Biochemist: A phenylalanine flanked by leucines marks the site on our target, a KTSC domain-containing protein from Bacillaceae.

The target sequence is MLNSTRYCNVIAQGRTQEGADIAAVEKIFVKSIQRDEIRFAWYKLKDGKEHFQLRPLDLTEEELLEVFKDGLAKDVFSSRFREELKKLL

The starting minibinder, 66 residues long, is MSEEEKLLLLAAYLMMAANDFNQAQAVRRAGGKGAERIAREYEEHRESYLRKFFELLEEVRRERRS

Co-folded model of the target and the binder:
């Protein structure tokens, strides 16, 4: 599991996996600008290592919901964000 | 799919589209061979997800009216 790269630290992550493909929503700390950001990420699992793919993440509706719900459960989003989202639902 | 799940999906679609915008910009800024092609892939993906967003939004609105 990658927790740090030259670009960022992955602080929290929700995910789903289908075979070697891992779809994720992440809270990252971007080192160059010193701030937290939320991103979607695709990783390919090869030889026990997860390799970041710089390509769009295509998910079914169900996969996207699963990833997003897992992100909510795993503190990817701030307490304020979660609170505001619940008001809209 | 429940209405609550549809509302969650609407939020996720917009967040994915925003991510695509950021990634396209980042790819172009970094440059290199193939940068424009990859950036265009993200932009097309963004438009696809915005379309999904509006289609689902209209579905939710129709359901609330009935």
């Amino acid at each position: 599991m990658l927790n740090s790269t030259r670009y960022c630290n992955v602080i929290a992550q929700g995910r789903t996996q289908e075979g070697a493909d891992i779809a994720a929503v992440e809270k990252i700390f971007v080192k160059s600008i010193q701030r937290d950001e939320i991103r979607f990420a695709w990783y390919k699992l090869k030889d026990g290592k997860e390799h970041f793919q710089l390509r769009p993440l295509d998910l079914t509706e169900e996969e996207l919901l699963e990833v997003f719900k897992d992100g909510l459960a795993k503190d990817v989003f701030s307490s304020r964000f979660r609170e505001e989202l619940k008001k809209l639902l | 799919m429940s209405e609550e799940e549809k509302l969650l999906l609407l939020a996720a679609y917009l967040m994915m589209a925003a991510n695509d915008f950021n990634q396209a910009q980042a790819v172009r800024r970094a440059g290199g061979k193939g940068a424009e092609r990859i950036a265009r892939e993200y932009e097309e993906h963004r438009e696809s997800y915005l379309r999904k967003f509006f289609e689902l939004l209209e579905e939710v609105r129709r359901e609330r009216r009935s």

Structural biologist: Every structure and change in binding we discuss is computed, not measured.

Biochemist: Is N to F at position 19, in the binder's first helix, bad news for binding?

Structural biologist: Yes, it is predicted to be bad news. Phenylalanine still rests against target R39 and F40, but loses asparagine's hydrogen bond to the F40 backbone. That loss, or the added bulk, probably hurts.

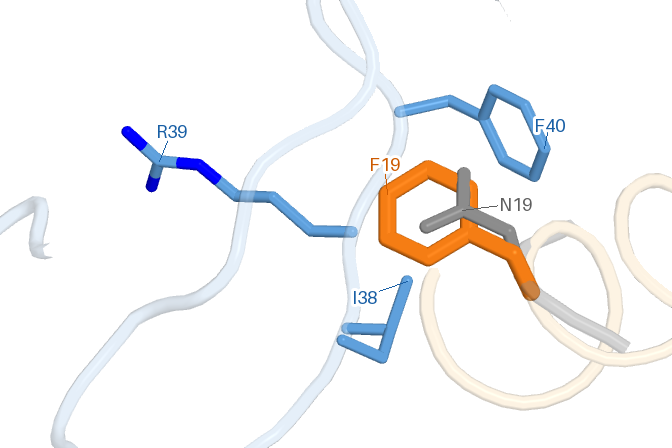
N to F at position 19 beside target R39 and F40, with the old side chain gray, the new orange and target residues blue. Dashes in these pictures mark polar contacts in a single prediction; the text goes by what most predictions agree on, which may be fewer bonds.

Biochemist: Suppose we swap E to Q at position 4 and L to V at position 8. An upgrade?

Structural biologist: No, a predicted downgrade. Valine keeps target L65 and F68 but no longer reaches K69 or L89, while position 4 loses only a glancing touch on L89. I suspect the shorter side chain, though the edits aren't separated.

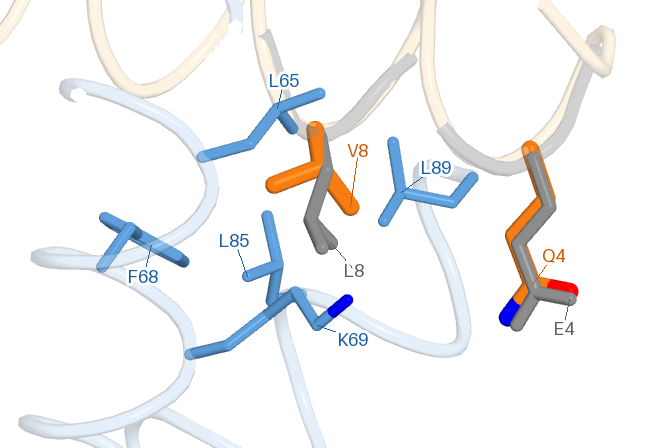
E to Q at position 4 and L to V at position 8, near target L65, F68, K69 and L89.

Biochemist: What happens with H to S at position 45, in the second helix?

Structural biologist: Predicted binding increases, and this becomes the parent sequence. Serine stays against target P56 but gives up hydrogen bonds to D58 and the L57 backbone. Binder Y49 now bonds to that backbone and binder M16 reaches target L64, so a smaller residue may let its neighbours settle closer.

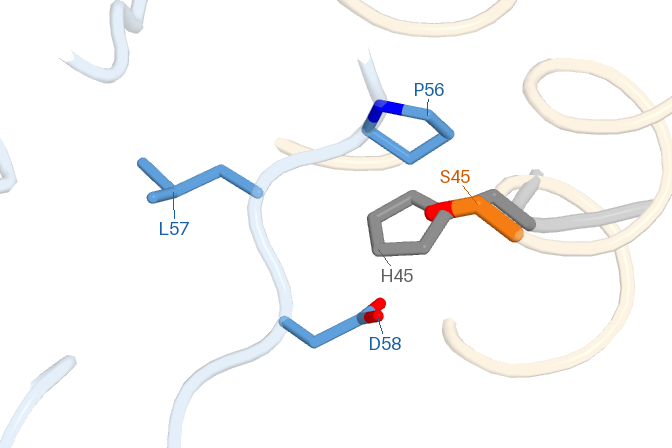
H to S at position 45, beside target P56, L57 and D58.

Biochemist: What verdict would you give A to D at position 12?

Structural biologist: Very unfavourable; modelled binding falls sharply. Alanine nestles against target L64 and F68, whereas the variant cannot be placed reliably. Burying a charge in that greasy patch is the likely cost.

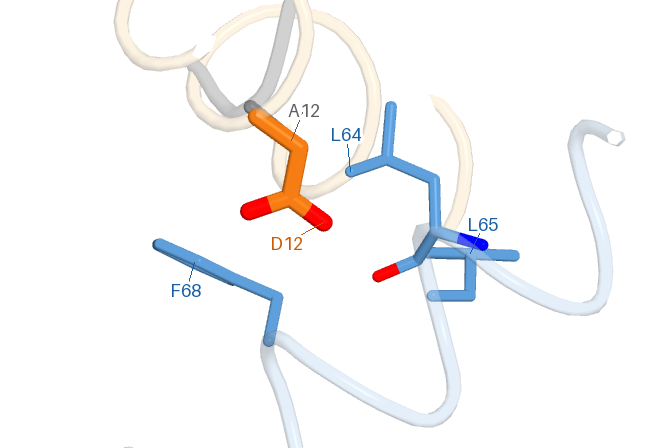
A to D at position 12, laid onto the parent's pose beside target L64 and F68.

Biochemist: Briefly, Y to H at position 13 with K to R at position 52?

Structural biologist: The pair improves predicted binding, and both join the parent sequence. Histidine keeps target L64 but drops tyrosine's hydrogen bond to E61. Arginine forms a salt bridge with that glutamate, where lysine merely grazed target L59. Either edit could be responsible.

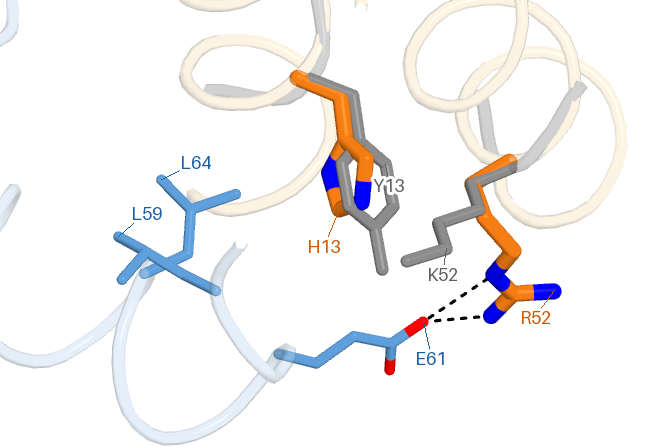
Y to H at position 13 and K to R at position 52, near target L59, E61 and L64.

Biochemist: What is the expected effect of A to G at position 12 with R to L at position 52?

Structural biologist: They are expected to diminish binding. Glycine hardly reaches target L64 and F68, and leucine forfeits the salt bridge to E61. Either loss could matter, even though binder A11 picks up target F68.

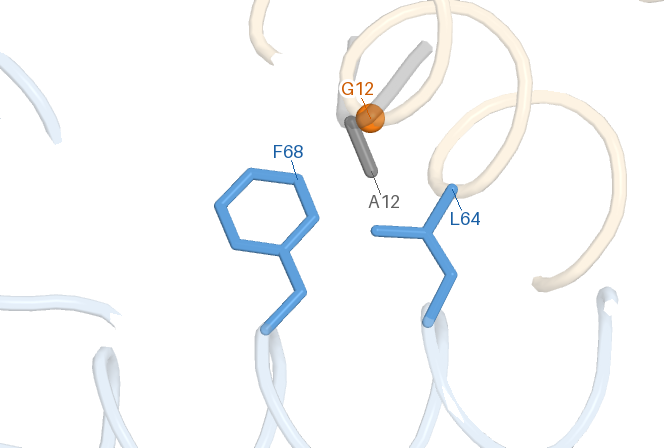
A to G at position 12, beside target L64 and F68.

Biochemist: Is E to A at position 4 with Y to F at position 42 bad news?

Structural biologist: Neither good nor bad in the prediction, so the parent sequence stays. Phenylalanine still covers target L54, R55 and P56, without the hydroxyl's bond to the R55 backbone. Binder A4 settles on target L89 and binder L8 gains target L72, possibly compensating.

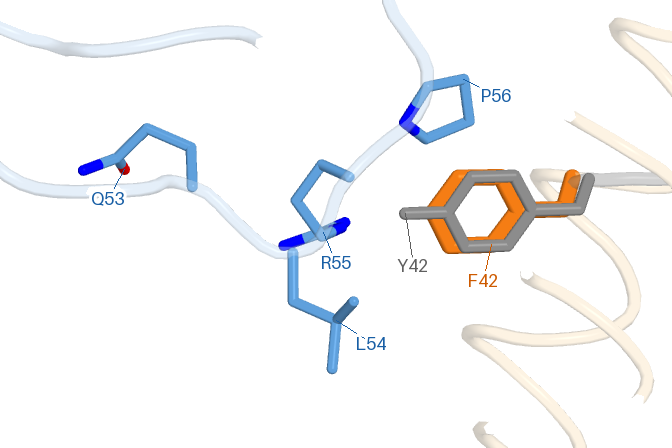
Y to F at position 42, beside target L54, R55 and P56.

Biochemist: Would Q to M at position 23 be an upgrade?

Structural biologist: No, more of a wash as modelled, and it isn't kept. Both side chains only brush target L54.

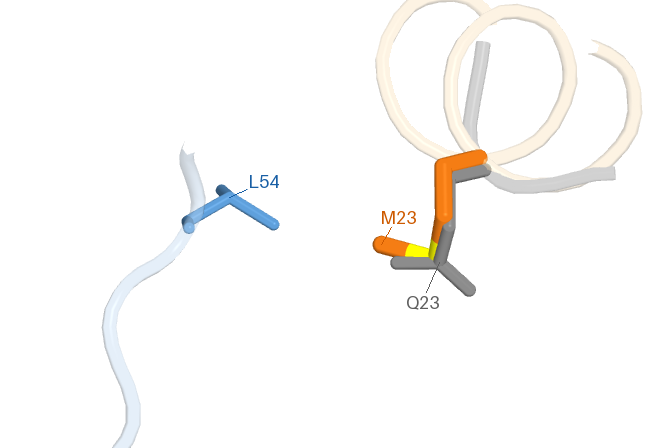
Q to M at position 23, near target L54.

Biochemist: What happens with E to S at position 5 and Y to W at position 42?

Structural biologist: Predicted binding decreases steeply. Serine loses the salt bridge to target K69. Tryptophan loses the bond to the target's R55 backbone, and both it and binder V27 part from target L54. The larger ring may fit this loop poorly, but the blame could be shared.

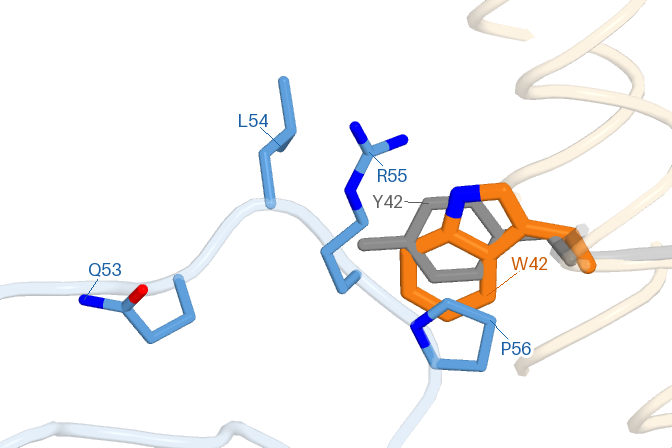
Y to W at position 42, beside target L54, R55 and P56.

Biochemist: Your verdict on N to S at position 19 with Q to M at position 23?

Structural biologist: Very favourable; computed binding rises greatly, and both enter the parent sequence. Serine preserves the bond to the target's F40 backbone, and both new side chains lean on R39. Binder A26 and I38 gain target Y7 and L54 respectively, while some first-helix contacts with target F68 and L64 go. Methionine alone changed little, which points to serine or to the combination.

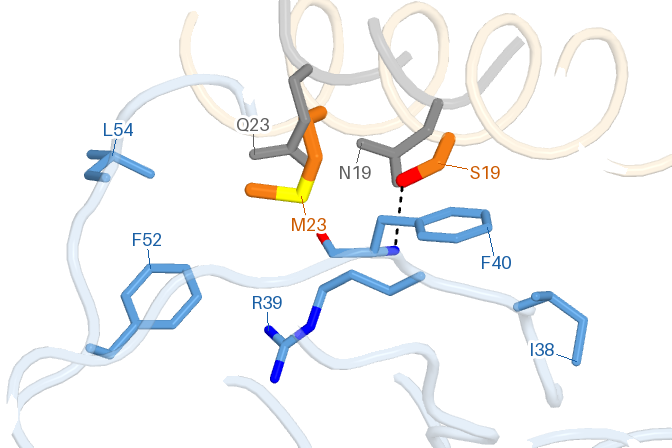
N to S at position 19 and Q to M at position 23, near target R39, F40 and L54.

Biochemist: Briefly, L to Y at position 9?

Structural biologist: It badly impairs predicted binding. Leucine sits among target E61, L64 and L65; tyrosine lets go of L64, and binder E5 loses its salt bridge to target K69. The ring may push this end of the helix away.

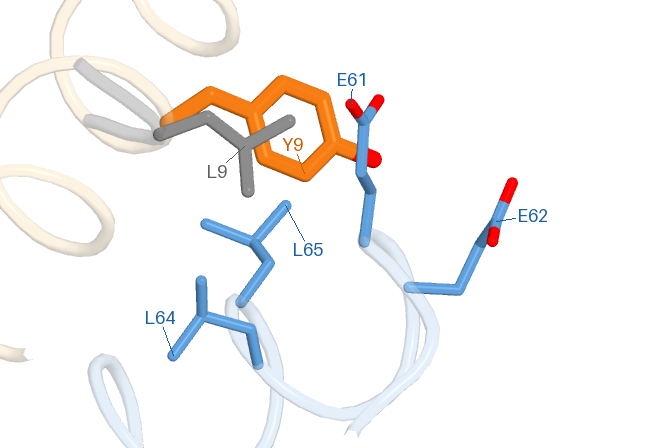
L to Y at position 9, beside target E61, L64 and L65.

Biochemist: What should I expect from L to Y at position 56?

Structural biologist: Essentially no expected effect, so it is left out. Leucine only skims target E61, and tyrosine finds no lasting partner. Contacts shuffle near the binder's N terminus without apparent benefit.

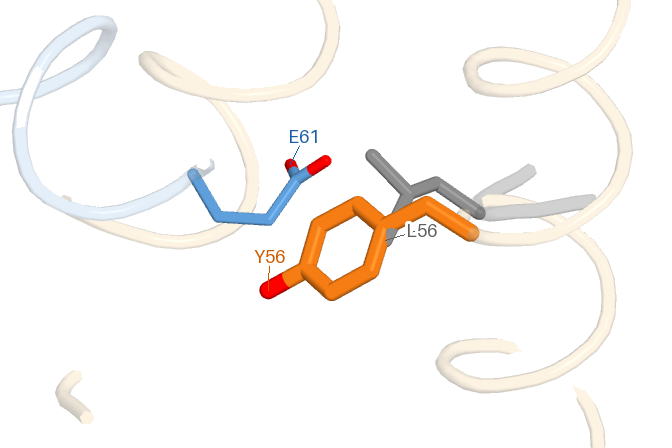
L to Y at position 56, near target E61.

Biochemist: Is L to N at position 9 with A to N at position 12 bad news?

Structural biologist: Yes, very bad news for predicted binding. No dependable bound arrangement emerges. The original residues cover target L64, L65 and F68, where polar amides would probably shed water without finding replacement hydrogen bonds.

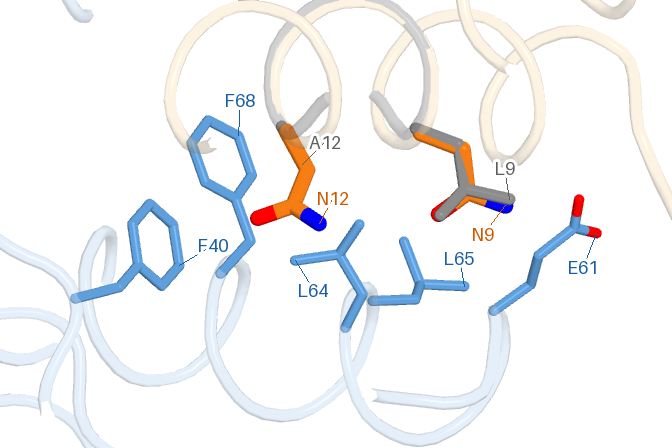
L to N at position 9 and A to N at position 12, laid onto the parent's pose near target L64, L65 and F68.

Biochemist: Suppose we swap S to Q at position 19 and V to L at position 27. An upgrade?

Structural biologist: No, a large predicted downgrade. Glutamine retains the bond to the target's F40 backbone, but it and binder M23 lose target R39, while leucine scarcely meets target L54, where valine sat. Both residues grow in this step, so either may crowd the fit.

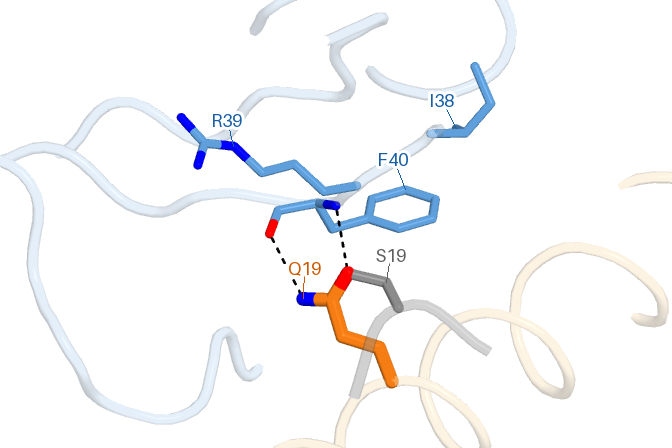
S to Q at position 19, beside target R39 and F40.

Biochemist: What happens with Y to A at position 49?

Structural biologist: Modelled binding stays put, as does the parent sequence. Hydrogen bonds to the target's L57 and L59 backbone vanish, along with binder R52's salt bridge. The contacts don't explain this tolerance.

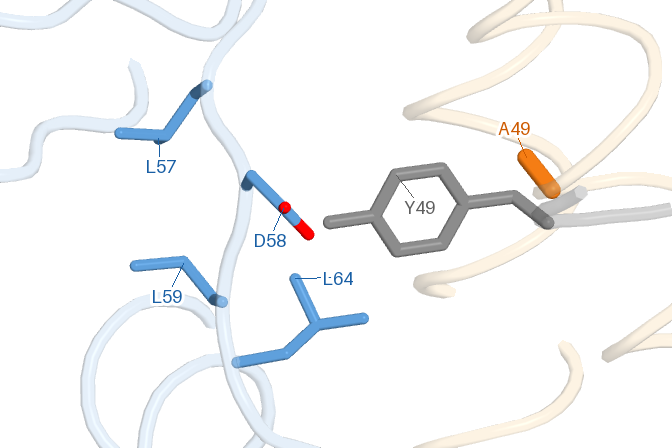
Y to A at position 49, beside target L57 and L59.

Biochemist: Your verdict on D to L at position 20?

Structural biologist: Neutral; predicted binding is flat, and the edit is dropped. Leucine rests on target P56, which aspartate only grazed, but that seems to add little.

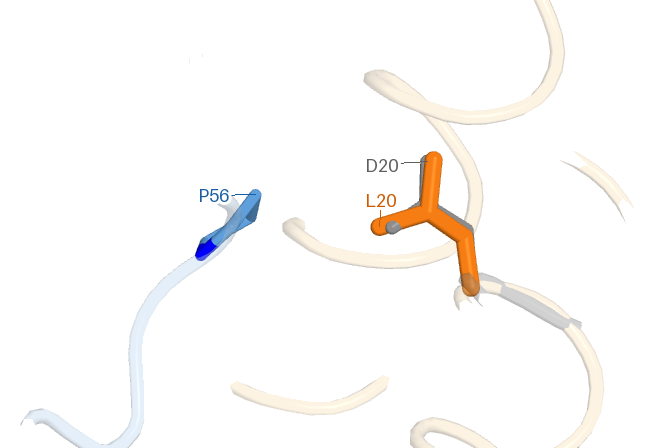
D to L at position 20, near target P56.

Biochemist: Briefly, A to G at position 11 with M to S at position 15?

Structural biologist: No real effect on computed binding, and neither is kept. Glycine largely releases target F68, and serine keeps target F40 but loses I38 and F77. Binder R52 trades its salt bridge for a bond to the target's L59 backbone. New contacts from binder M16 and Y49 may offset the losses.

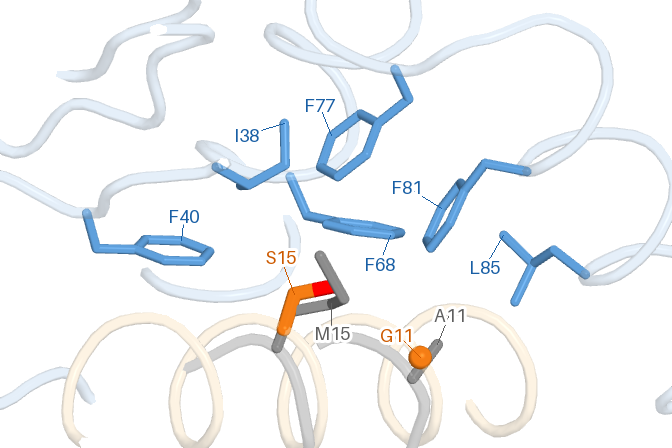
A to G at position 11 and M to S at position 15, near target I38, F40, F68 and F77.

Biochemist: Which design comes out best?

Structural biologist: The one carrying H13, S19, M23, S45 and R52, predicted to bind far better than the start.

Its sequence is MSEEEKLLLLAAHLMMAASDFNMAQAVRRAGGKGAERIAREYEESRESYLRRFFELLEEVRRERRS

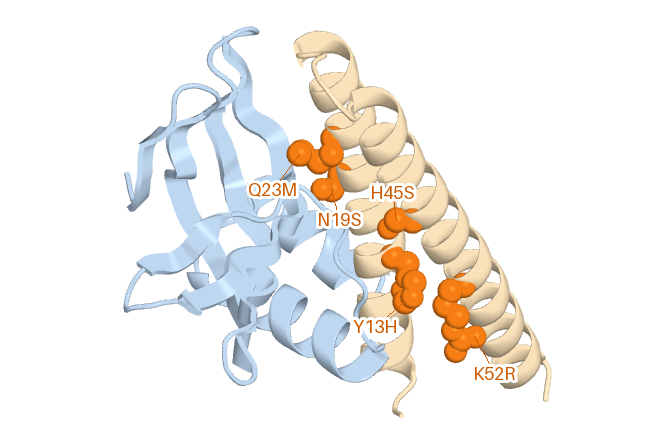
The final complex, target pale blue and binder pale orange, with side chains that differ from the start as orange spheres.

Biochemist: So what does this target want from a binder?

Structural biologist: The predictions favour closely fitted nonpolar residues against the target helix bearing L64, L65 and F68: leucines at binder positions 8 and 9, and alanine at 12. Beside that patch, binder E5 and R52 pair with target K69 and E61, though the latter bridge can go at little cost.

At the target's R39 and F40 strand, they favour a small hydrogen-bonding serine at 19, accompanied by methionine at 23. Along its L54 to P56 loop, they favour valine at 27, tyrosine or phenylalanine at 42, and serine at 45. Binder positions 11, 15, 20, 49 and 56 tolerate the edits tried.

They argue against charge at 12 and aromatic rings at 9 or 19. On the weaker evidence of paired edits, they also discourage amides at 9 and 12, glycine at 12, glutamine at 19 and tryptophan at 42.